Scientist: The target is a DUF424 family protein from Candidatus Nanopusillus sp.: MRAYINIYESLQGKIITLCDEELLGRTIKQSDMKYNIGEFYKGELVNLSKVDKEFFEDVSSIHAIGKNVIKRLLDIGIINREDLNKVRYIGDVPILLIFYV

The starting nanobody, numbered sequentially along its chain, is: EVQLVESGGGQVETGGSLRLSCQASGSLDRFSRFAWFRQRPGKEREFVATIYRAGYLTTYGSSVKGRFTISRDNAKSTVYLQMNSLKPEDTAVYYCYAKESGRESWGQGTQVTVSS

Predicted starting complex, target first:
Amino acid sequence: MRAYINIYESLQGKIITLCDEELLGRTIKQSDMKYNIGEFYKGELVNLSKVDKEFFEDVSSIHAIGKNVIKRLLDIGIINREDLNKVRYIGDVPILLIFYV
Amino acid sequence: EVQLVESGGGQVETGGSLRLSCQASGSLDRFSRFAWFRQRPGKEREFVATIYRAGYLTTYGSSVKGRFTISRDNAKSTVYLQMNSLKPEDTAVYYCYAKESGRESWGQGTQVTVSS
């Protein structure tokens, strides 16, 4: 199971994007909503089994799109069951945005 | 507190290569990540590259992607930055950075000068 992972580093923290392999480059639609999964999510293609908790140290926000990346975040304890209430759908594609203060 | 000591800076012509070293005073395995930042003349310090503990994930600033490579040698407690295809805009003081459990450490910096 692979996904695109991108990390935007700064002195103030980091933004991590995760995107299921098959979703990058697609435009997903529901009714009047369109969302293009583009350059913001374009990162390194990695095996999700190697994504662990340490990658998220000092994270400022997590931008996850796809069921596999969201499941991995839950499996490794980065998100909990309450965070699943924040998942939104465009069509059948789940999107989760988490911001830390 | 860890001490980080950079070395390998110097003067090189455009198109040349340099390898920077950052030696840590303890085991690299205690740190979640290491990074290189640089400060160009008259600019704020900016991100260059990061390597995470297991070395599975590296990230690069857009201006250096494809030209620079970050790596580590756990046996020598050393992090490297291989800089290829150097350009005058790469002229800067390069700083090694390490992160451990909310604490960060910086090296003193090493000067890299790329001449036309």

Colleague: Every structure and effect on binding here is a computer prediction rather than a measurement.

Scientist: So if I introduce Ser32Val, Tyr56Met and Ser101Leu into the nanobody, does predicted binding go down?

Colleague: Yes, it drops, so we keep the starting design. There, Ser32 hydrogen-bonds to target Glu57, Ser101 grazes that same residue, and Tyr56 rests against target Lys50. Valine lacks the hydroxyl for that hydrogen bond, which may matter, but the variant has no reliable placement on the target.

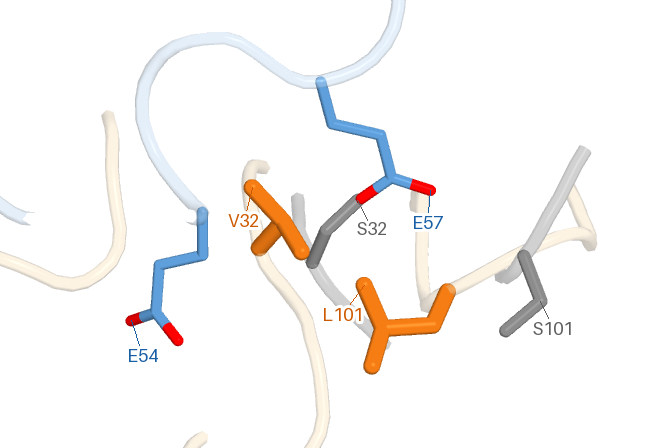
Ser32Val and Ser101Leu near target Glu54 and Glu57, with old side chains gray, new ones orange and target residues blue. Each close-up shows one of several predicted models, with close polar atoms joined by dashes; a bond that most other predictions lack is treated as absent in the text.

Scientist: Does the Tyr52His, Tyr56Lys and Thr59Val variant show enhanced predicted affinity over the starting design?

Colleague: No, diminished. Tyr52 lies against target Ile7 and Phe55 and hydrogen-bonds to target Glu9 and Lys14, while Thr59 also touches Ile7. The new contacts are uncertain, but histidine may be too short to do both of tyrosine's jobs, and the added lysine could repel target Lys50.

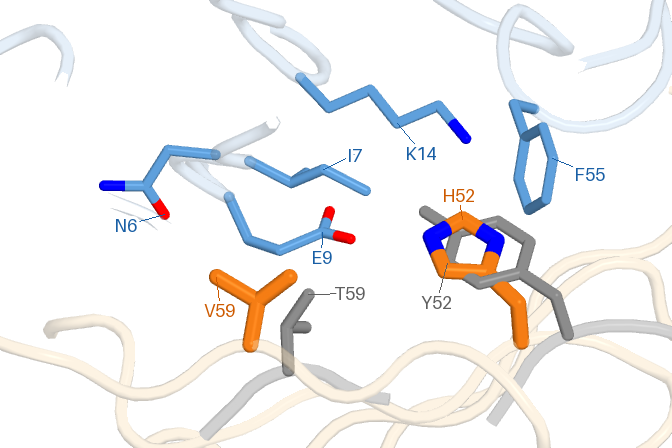
Tyr52His and Thr59Val beside target Ile7, Glu9, Lys14 and Phe55.

Scientist: Would Tyr52Asn, Arg53Phe, Ser101Gly and Gly102Leu help or hurt the interaction?

Colleague: Hurt, by prediction. The nanobody gives up the Tyr52 ring and Arg53's salt bridge to target Glu54, whereas its positions 101 and 102 only brush target Glu57 beforehand. The first two losses seem likelier causes, though no dependable complex emerges.

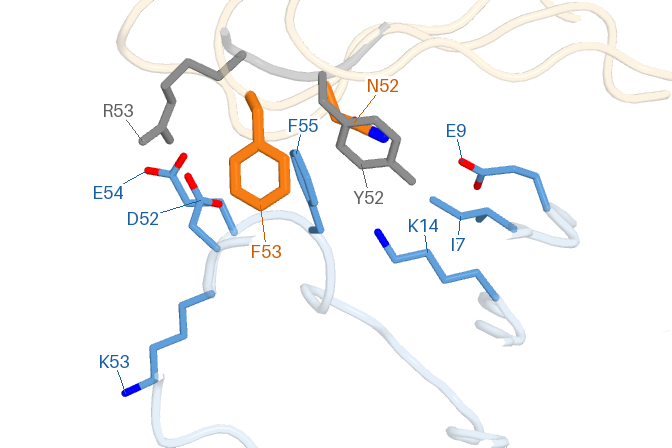
Tyr52Asn and Arg53Phe overlaid on the earlier pose, near target Ile7, Glu9, Glu54 and Phe55.

Scientist: If I introduce Arg30Ser, Thr50Val, Ala54Thr and Thr59Tyr, does modelled binding go down?

Colleague: No, it goes up, and all four carry forward. Where Thr59 meets only target Ile7, Tyr59 covers target Ile5, Asn6, Ile7 and Glu44 and hydrogen-bonds to the Ile5 backbone. Thr54 gains contact with target Lys50, while position 30 still has no steady partner. Val50 loses threonine's hydrogen bond to target Glu9, which now pairs with nanobody Arg33. The broad tyrosine contact plausibly contributes, but no change is isolated.

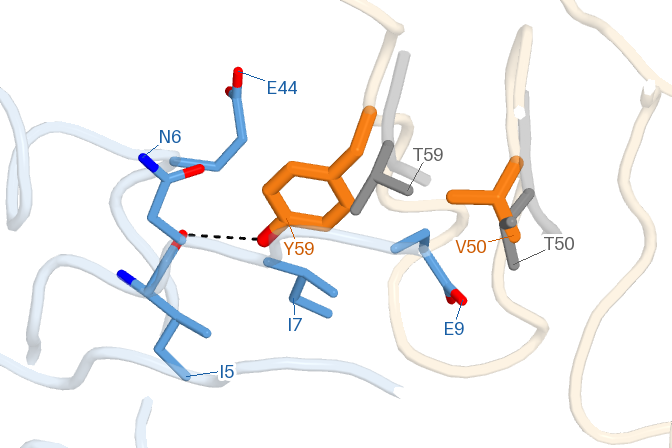
Thr59Tyr and Thr50Val with target Ile5, Asn6, Ile7, Glu9 and Glu44.

Scientist: Does the Ser32Gly, Arg53Glu and Leu57Ala variant show enhanced computed affinity over the best design so far?

Colleague: No, greatly diminished. Glu53 would face target Glu54 with a like charge instead of a salt bridge, and alanine probably cannot replace Leu57 against target Val46 and Phe55. Ser32 has only a faint contact to lose. The variant's own arrangement is unresolved.

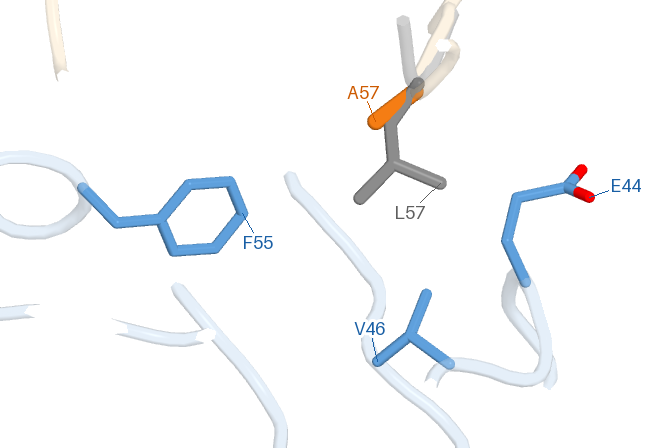
Leu57Ala overlaid on the earlier pose, with target Glu44, Val46 and Phe55.

Scientist: Would Arg33Tyr, Tyr52His, Arg53Asn and Thr58Arg help or hurt?

Colleague: They are predicted to hurt badly. Arg33 bridges to target Glu9 and Asp58, and Arg53 to target Glu54, so neutral replacements probably leave those acids unpartnered. Tyr52 goes too, while Thr58 only skims target Glu44. No trustworthy new contacts emerge.

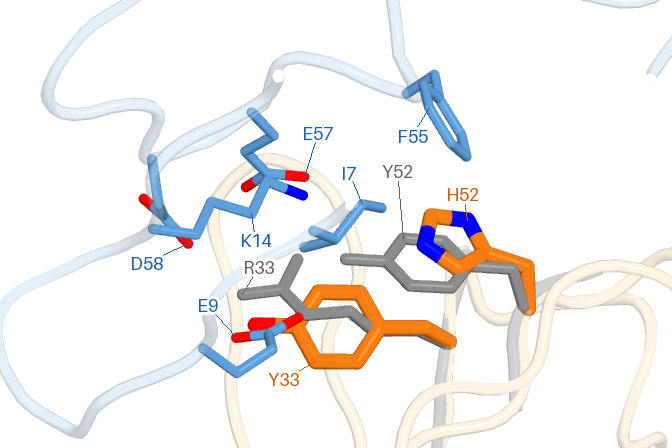
Tyr52His and Arg33Tyr overlaid on the earlier pose, near target Glu9, Lys14, Phe55 and Asp58.

Scientist: So if I introduce just Tyr52Asn and Arg53Gln, does expected binding go down?

Colleague: Yes, it drops sharply, and the nanobody cannot be placed reliably. Both amides can hydrogen-bond, but they supply neither a ring against target Ile7 and Phe55 nor a charge for target Glu54. At least one original residue seems important.

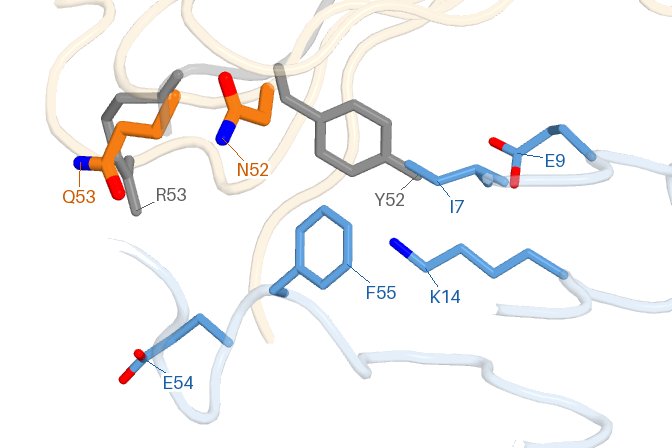
Tyr52Asn and Arg53Gln beside target Ile7, Glu9, Lys14, Glu54 and Phe55.

Scientist: Does the Val50Thr, Thr54Gly, Tyr59Thr and Glu100Ala variant show enhanced predicted affinity?

Colleague: No, diminished. Both new threonines hydrogen-bond to target Glu9, and Ala100 removes a like charge near target Glu54. However, Gly54 loses target Lys50, Thr59 lacks tyrosine's broad packing and backbone bond, and nanobody Arg33 trades target Glu9 for Glu57. The losses apparently outweigh the gains.

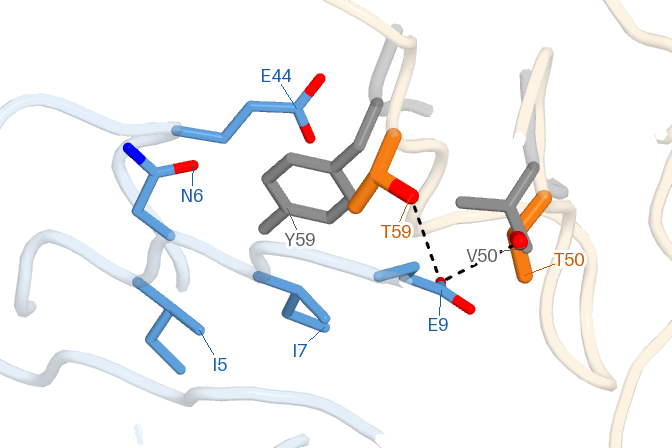
Tyr59Thr and Val50Thr with target Ile5, Asn6, Ile7, Glu9 and Glu44.

Scientist: Would Val50Tyr and Tyr59Ile help or hurt the modelled interaction?

Colleague: Hurt, severely. Isoleucine cannot reproduce Tyr59's hydrogen bond to the target's Ile5 backbone, and a bulky Tyr50 might crowd target Glu9, which valine just reaches. Without a credible complex, both explanations remain tentative.

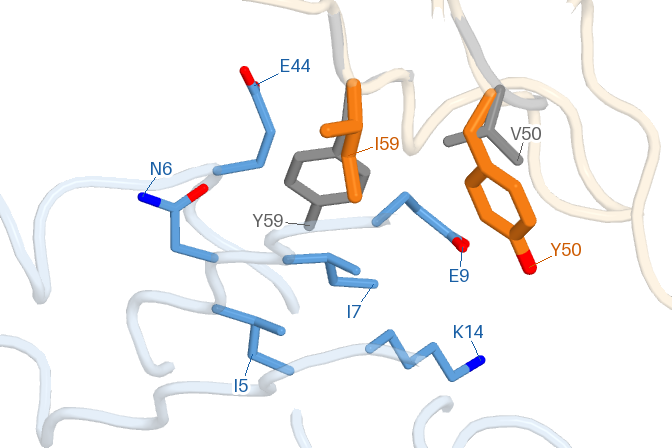
Tyr59Ile and Val50Tyr overlaid on the earlier pose, near target Ile5, Ile7, Glu9 and Glu44.

Scientist: If I introduce Ser32Lys and Lys99Arg, does computed binding go down?

Colleague: Yes, it falls steeply. Ser32 lightly touches target Glu57, while Lys99 leans on that residue and forms a salt bridge with target Asp58. Arginine keeps the charge, so the long lysine at 32 may be the poorer fit, but the new geometry is too uncertain to tell.

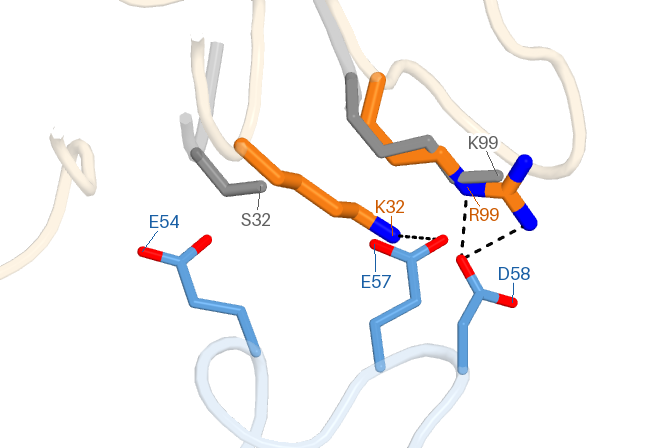
Lys99Arg and Ser32Lys near target Glu54, Glu57 and Asp58.

Scientist: Does the Ser32Glu, Tyr52Arg and Thr58Ser variant show enhanced predicted affinity?

Colleague: No, much diminished. Glu32 would put an acid beside target Glu57, and Arg52 would replace the ring with a positive charge near target Lys14. Thr58 has little contact to surrender. Repulsion is plausible, though the placement is unsettled.

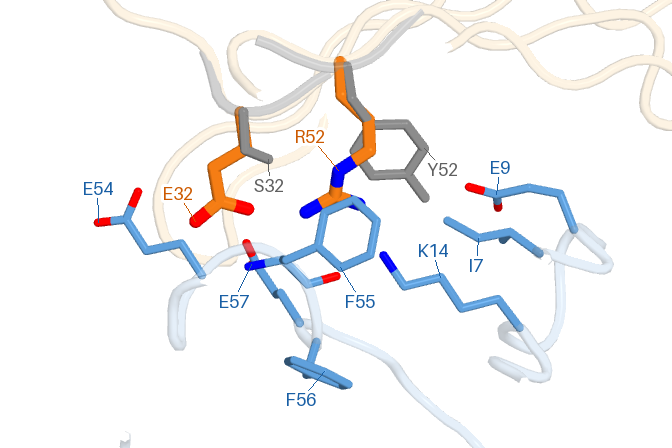
Tyr52Arg and Ser32Glu overlaid on the earlier pose, near target Glu9, Lys14, Phe55 and Glu57.

Scientist: Would Ser32Thr and Gly55Leu help or hurt?

Colleague: They are predicted to help greatly, and both are kept. Thr32 turns serine's glancing contact with target Glu57 into a hydrogen bond and also rests on target Glu54. Leu55 nestles against target Val46 and Lys50, where glycine has no steady contact. Nanobody Arg33 also gains a salt bridge to Glu57. Threonine keeps a hydroxyl while adding a methyl, and leucine adds nonpolar surface, so either could improve the fit.

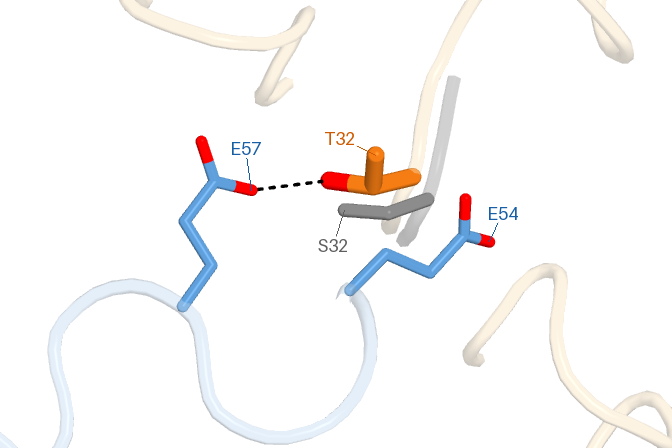
Ser32Thr beside target Glu54 and Glu57.

Scientist: So if I add Lys99Arg, Glu100Arg and Ser101Gly, does predicted binding go down?

Colleague: No, it goes up, making this the best design so far. Arg99 forms salt bridges with both target Glu57 and Asp58, where lysine bridges only to Asp58. Arg100 and Gly101 have no steady partners, and nanobody Gly102 loses a backbone hydrogen bond to Glu57. Arginine's broad charged tip probably suits the adjacent acids, which casts more suspicion on Ser32Lys in the earlier pairing.

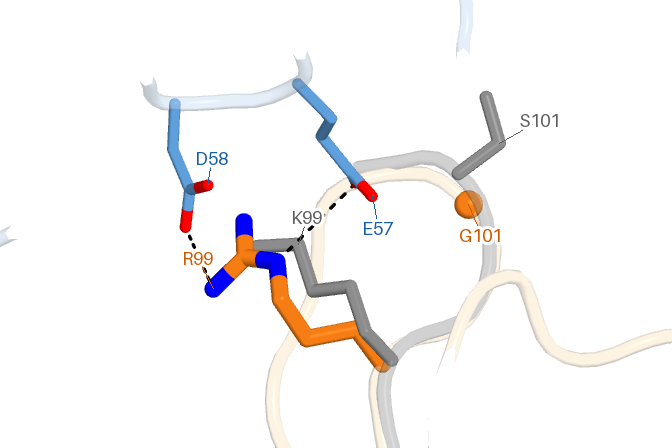
Lys99Arg and Ser101Gly beside target Glu57 and Asp58.

Scientist: Does the Tyr52Lys and Tyr97Asn variant show enhanced modelled affinity over that design?

Colleague: No, strongly diminished. Lysine might pair with target Glu9, but it would sit near target Lys14 and offer no ring to target Ile7 and Phe55. Tyr97 only grazes target Asp58, although its loss could matter too. The variant finds no convincing position.

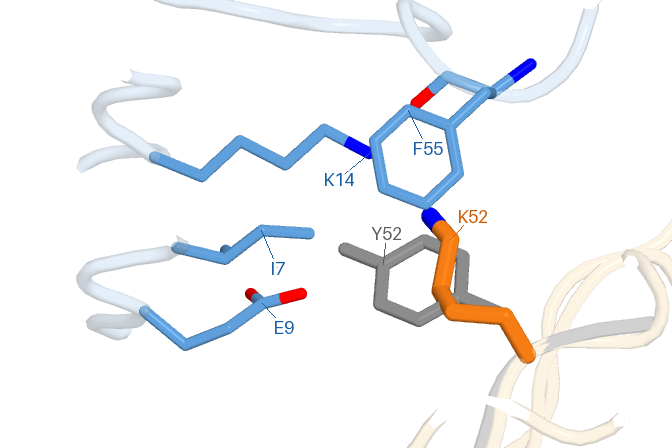
Tyr52Lys overlaid on the earlier pose, with target Ile7, Glu9, Lys14 and Phe55.

Scientist: Would Tyr52Arg, Arg53Gly and Gly102Tyr help or hurt the computed interaction?

Colleague: Hurt, by a wide margin. Again the nanobody loses its Tyr52 ring and its salt bridge to target Glu54, while Tyr102 adds bulk where glycine skims target Glu57. With no firm structure, their shares cannot be separated.

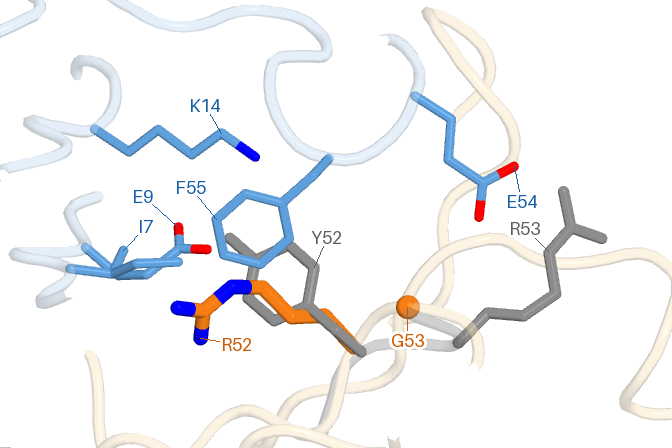
Tyr52Arg and Arg53Gly overlaid on the earlier pose, near target Ile7, Glu9, Glu54 and Phe55.

Scientist: If I introduce Leu55Asn, Leu57Met and Tyr97Asp, does expected binding go down?

Colleague: Yes, it drops a long way. Polar Asn55 loses target Lys50 and scarcely reaches target Val46. Met57 keeps target Val46 and Phe55 but loses Glu44. Asp97 makes no steady contact, and nanobody Arg33 loses its bridges to target Glu57 and Asp58, perhaps because the new acid competes for it.

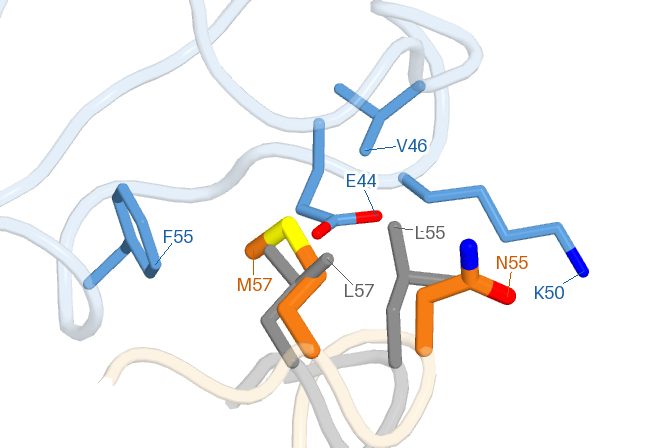
Leu57Met and Leu55Asn with target Glu44, Val46, Lys50 and Phe55.

Scientist: Does the Leu57Asp and Tyr59Val variant show enhanced predicted affinity?

Colleague: No, heavily diminished. Aspartate would bring a charge to where leucine covers target Val46 and Phe55, and valine lacks Tyr59's reach and hydroxyl. Both probably weaken packing, though the resulting contacts are unknown.

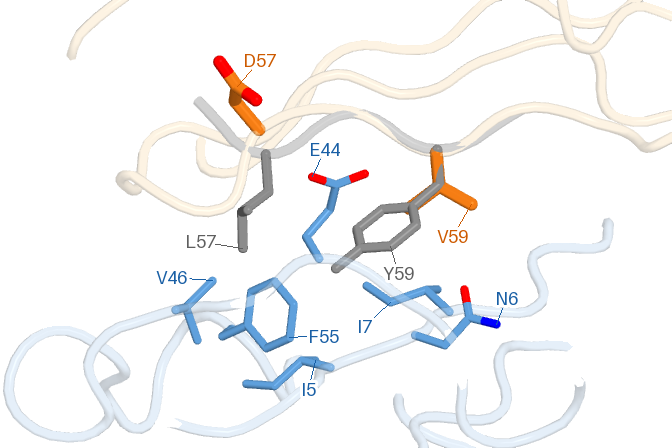
Tyr59Val and Leu57Asp overlaid on the earlier pose, near target Ile5, Ile7, Val46 and Phe55.

Scientist: Which design comes out best overall?

Colleague: The one carrying Arg30Ser, Ser32Thr, Thr50Val, Ala54Thr, Gly55Leu, Thr59Tyr, Lys99Arg, Glu100Arg and Ser101Gly. It has a confidently modelled interface and is predicted to bind far better than the start: EVQLVESGGGQVETGGSLRLSCQASGSLDSFTRFAWFRQRPGKEREFVAVIYRTLYLTYYGSSVKGRFTISRDNAKSTVYLQMNSLKPEDTAVYYCYARRGGRESWGQGTQVTVSS

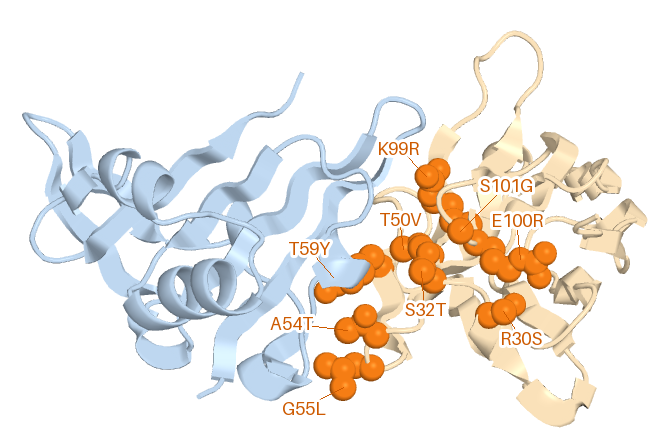
The whole final complex, with the target pale blue, the nanobody pale orange and side chains that differ from the start as orange spheres.

Scientist: What does this target want from a binder?

Colleague: The predictions favor arginines facing its acids: nanobody Arg33 for target Glu9, Glu57 and Asp58, Arg53 for target Glu54, and Arg99 for target Glu57 and Asp58. A small hydroxyl-bearing residue at 32, threonine here, adds a hydrogen bond.

They also favor nanobody tyrosines at 52 and 59, which combine packing around target Ile7 with hydrogen bonds, and leucines at 55 and 57 over target Val46. Nanobody Phe37, Arg45 and Trp106 contact target Leu11, though no variant tests them.

Variants fare worse when they replace Tyr52 or Tyr59, remove the positive charge at 33 or 53, put a charge at 32, or make those leucines small or polar. Because the changes always come in groups, each preference for a single position remains an inference.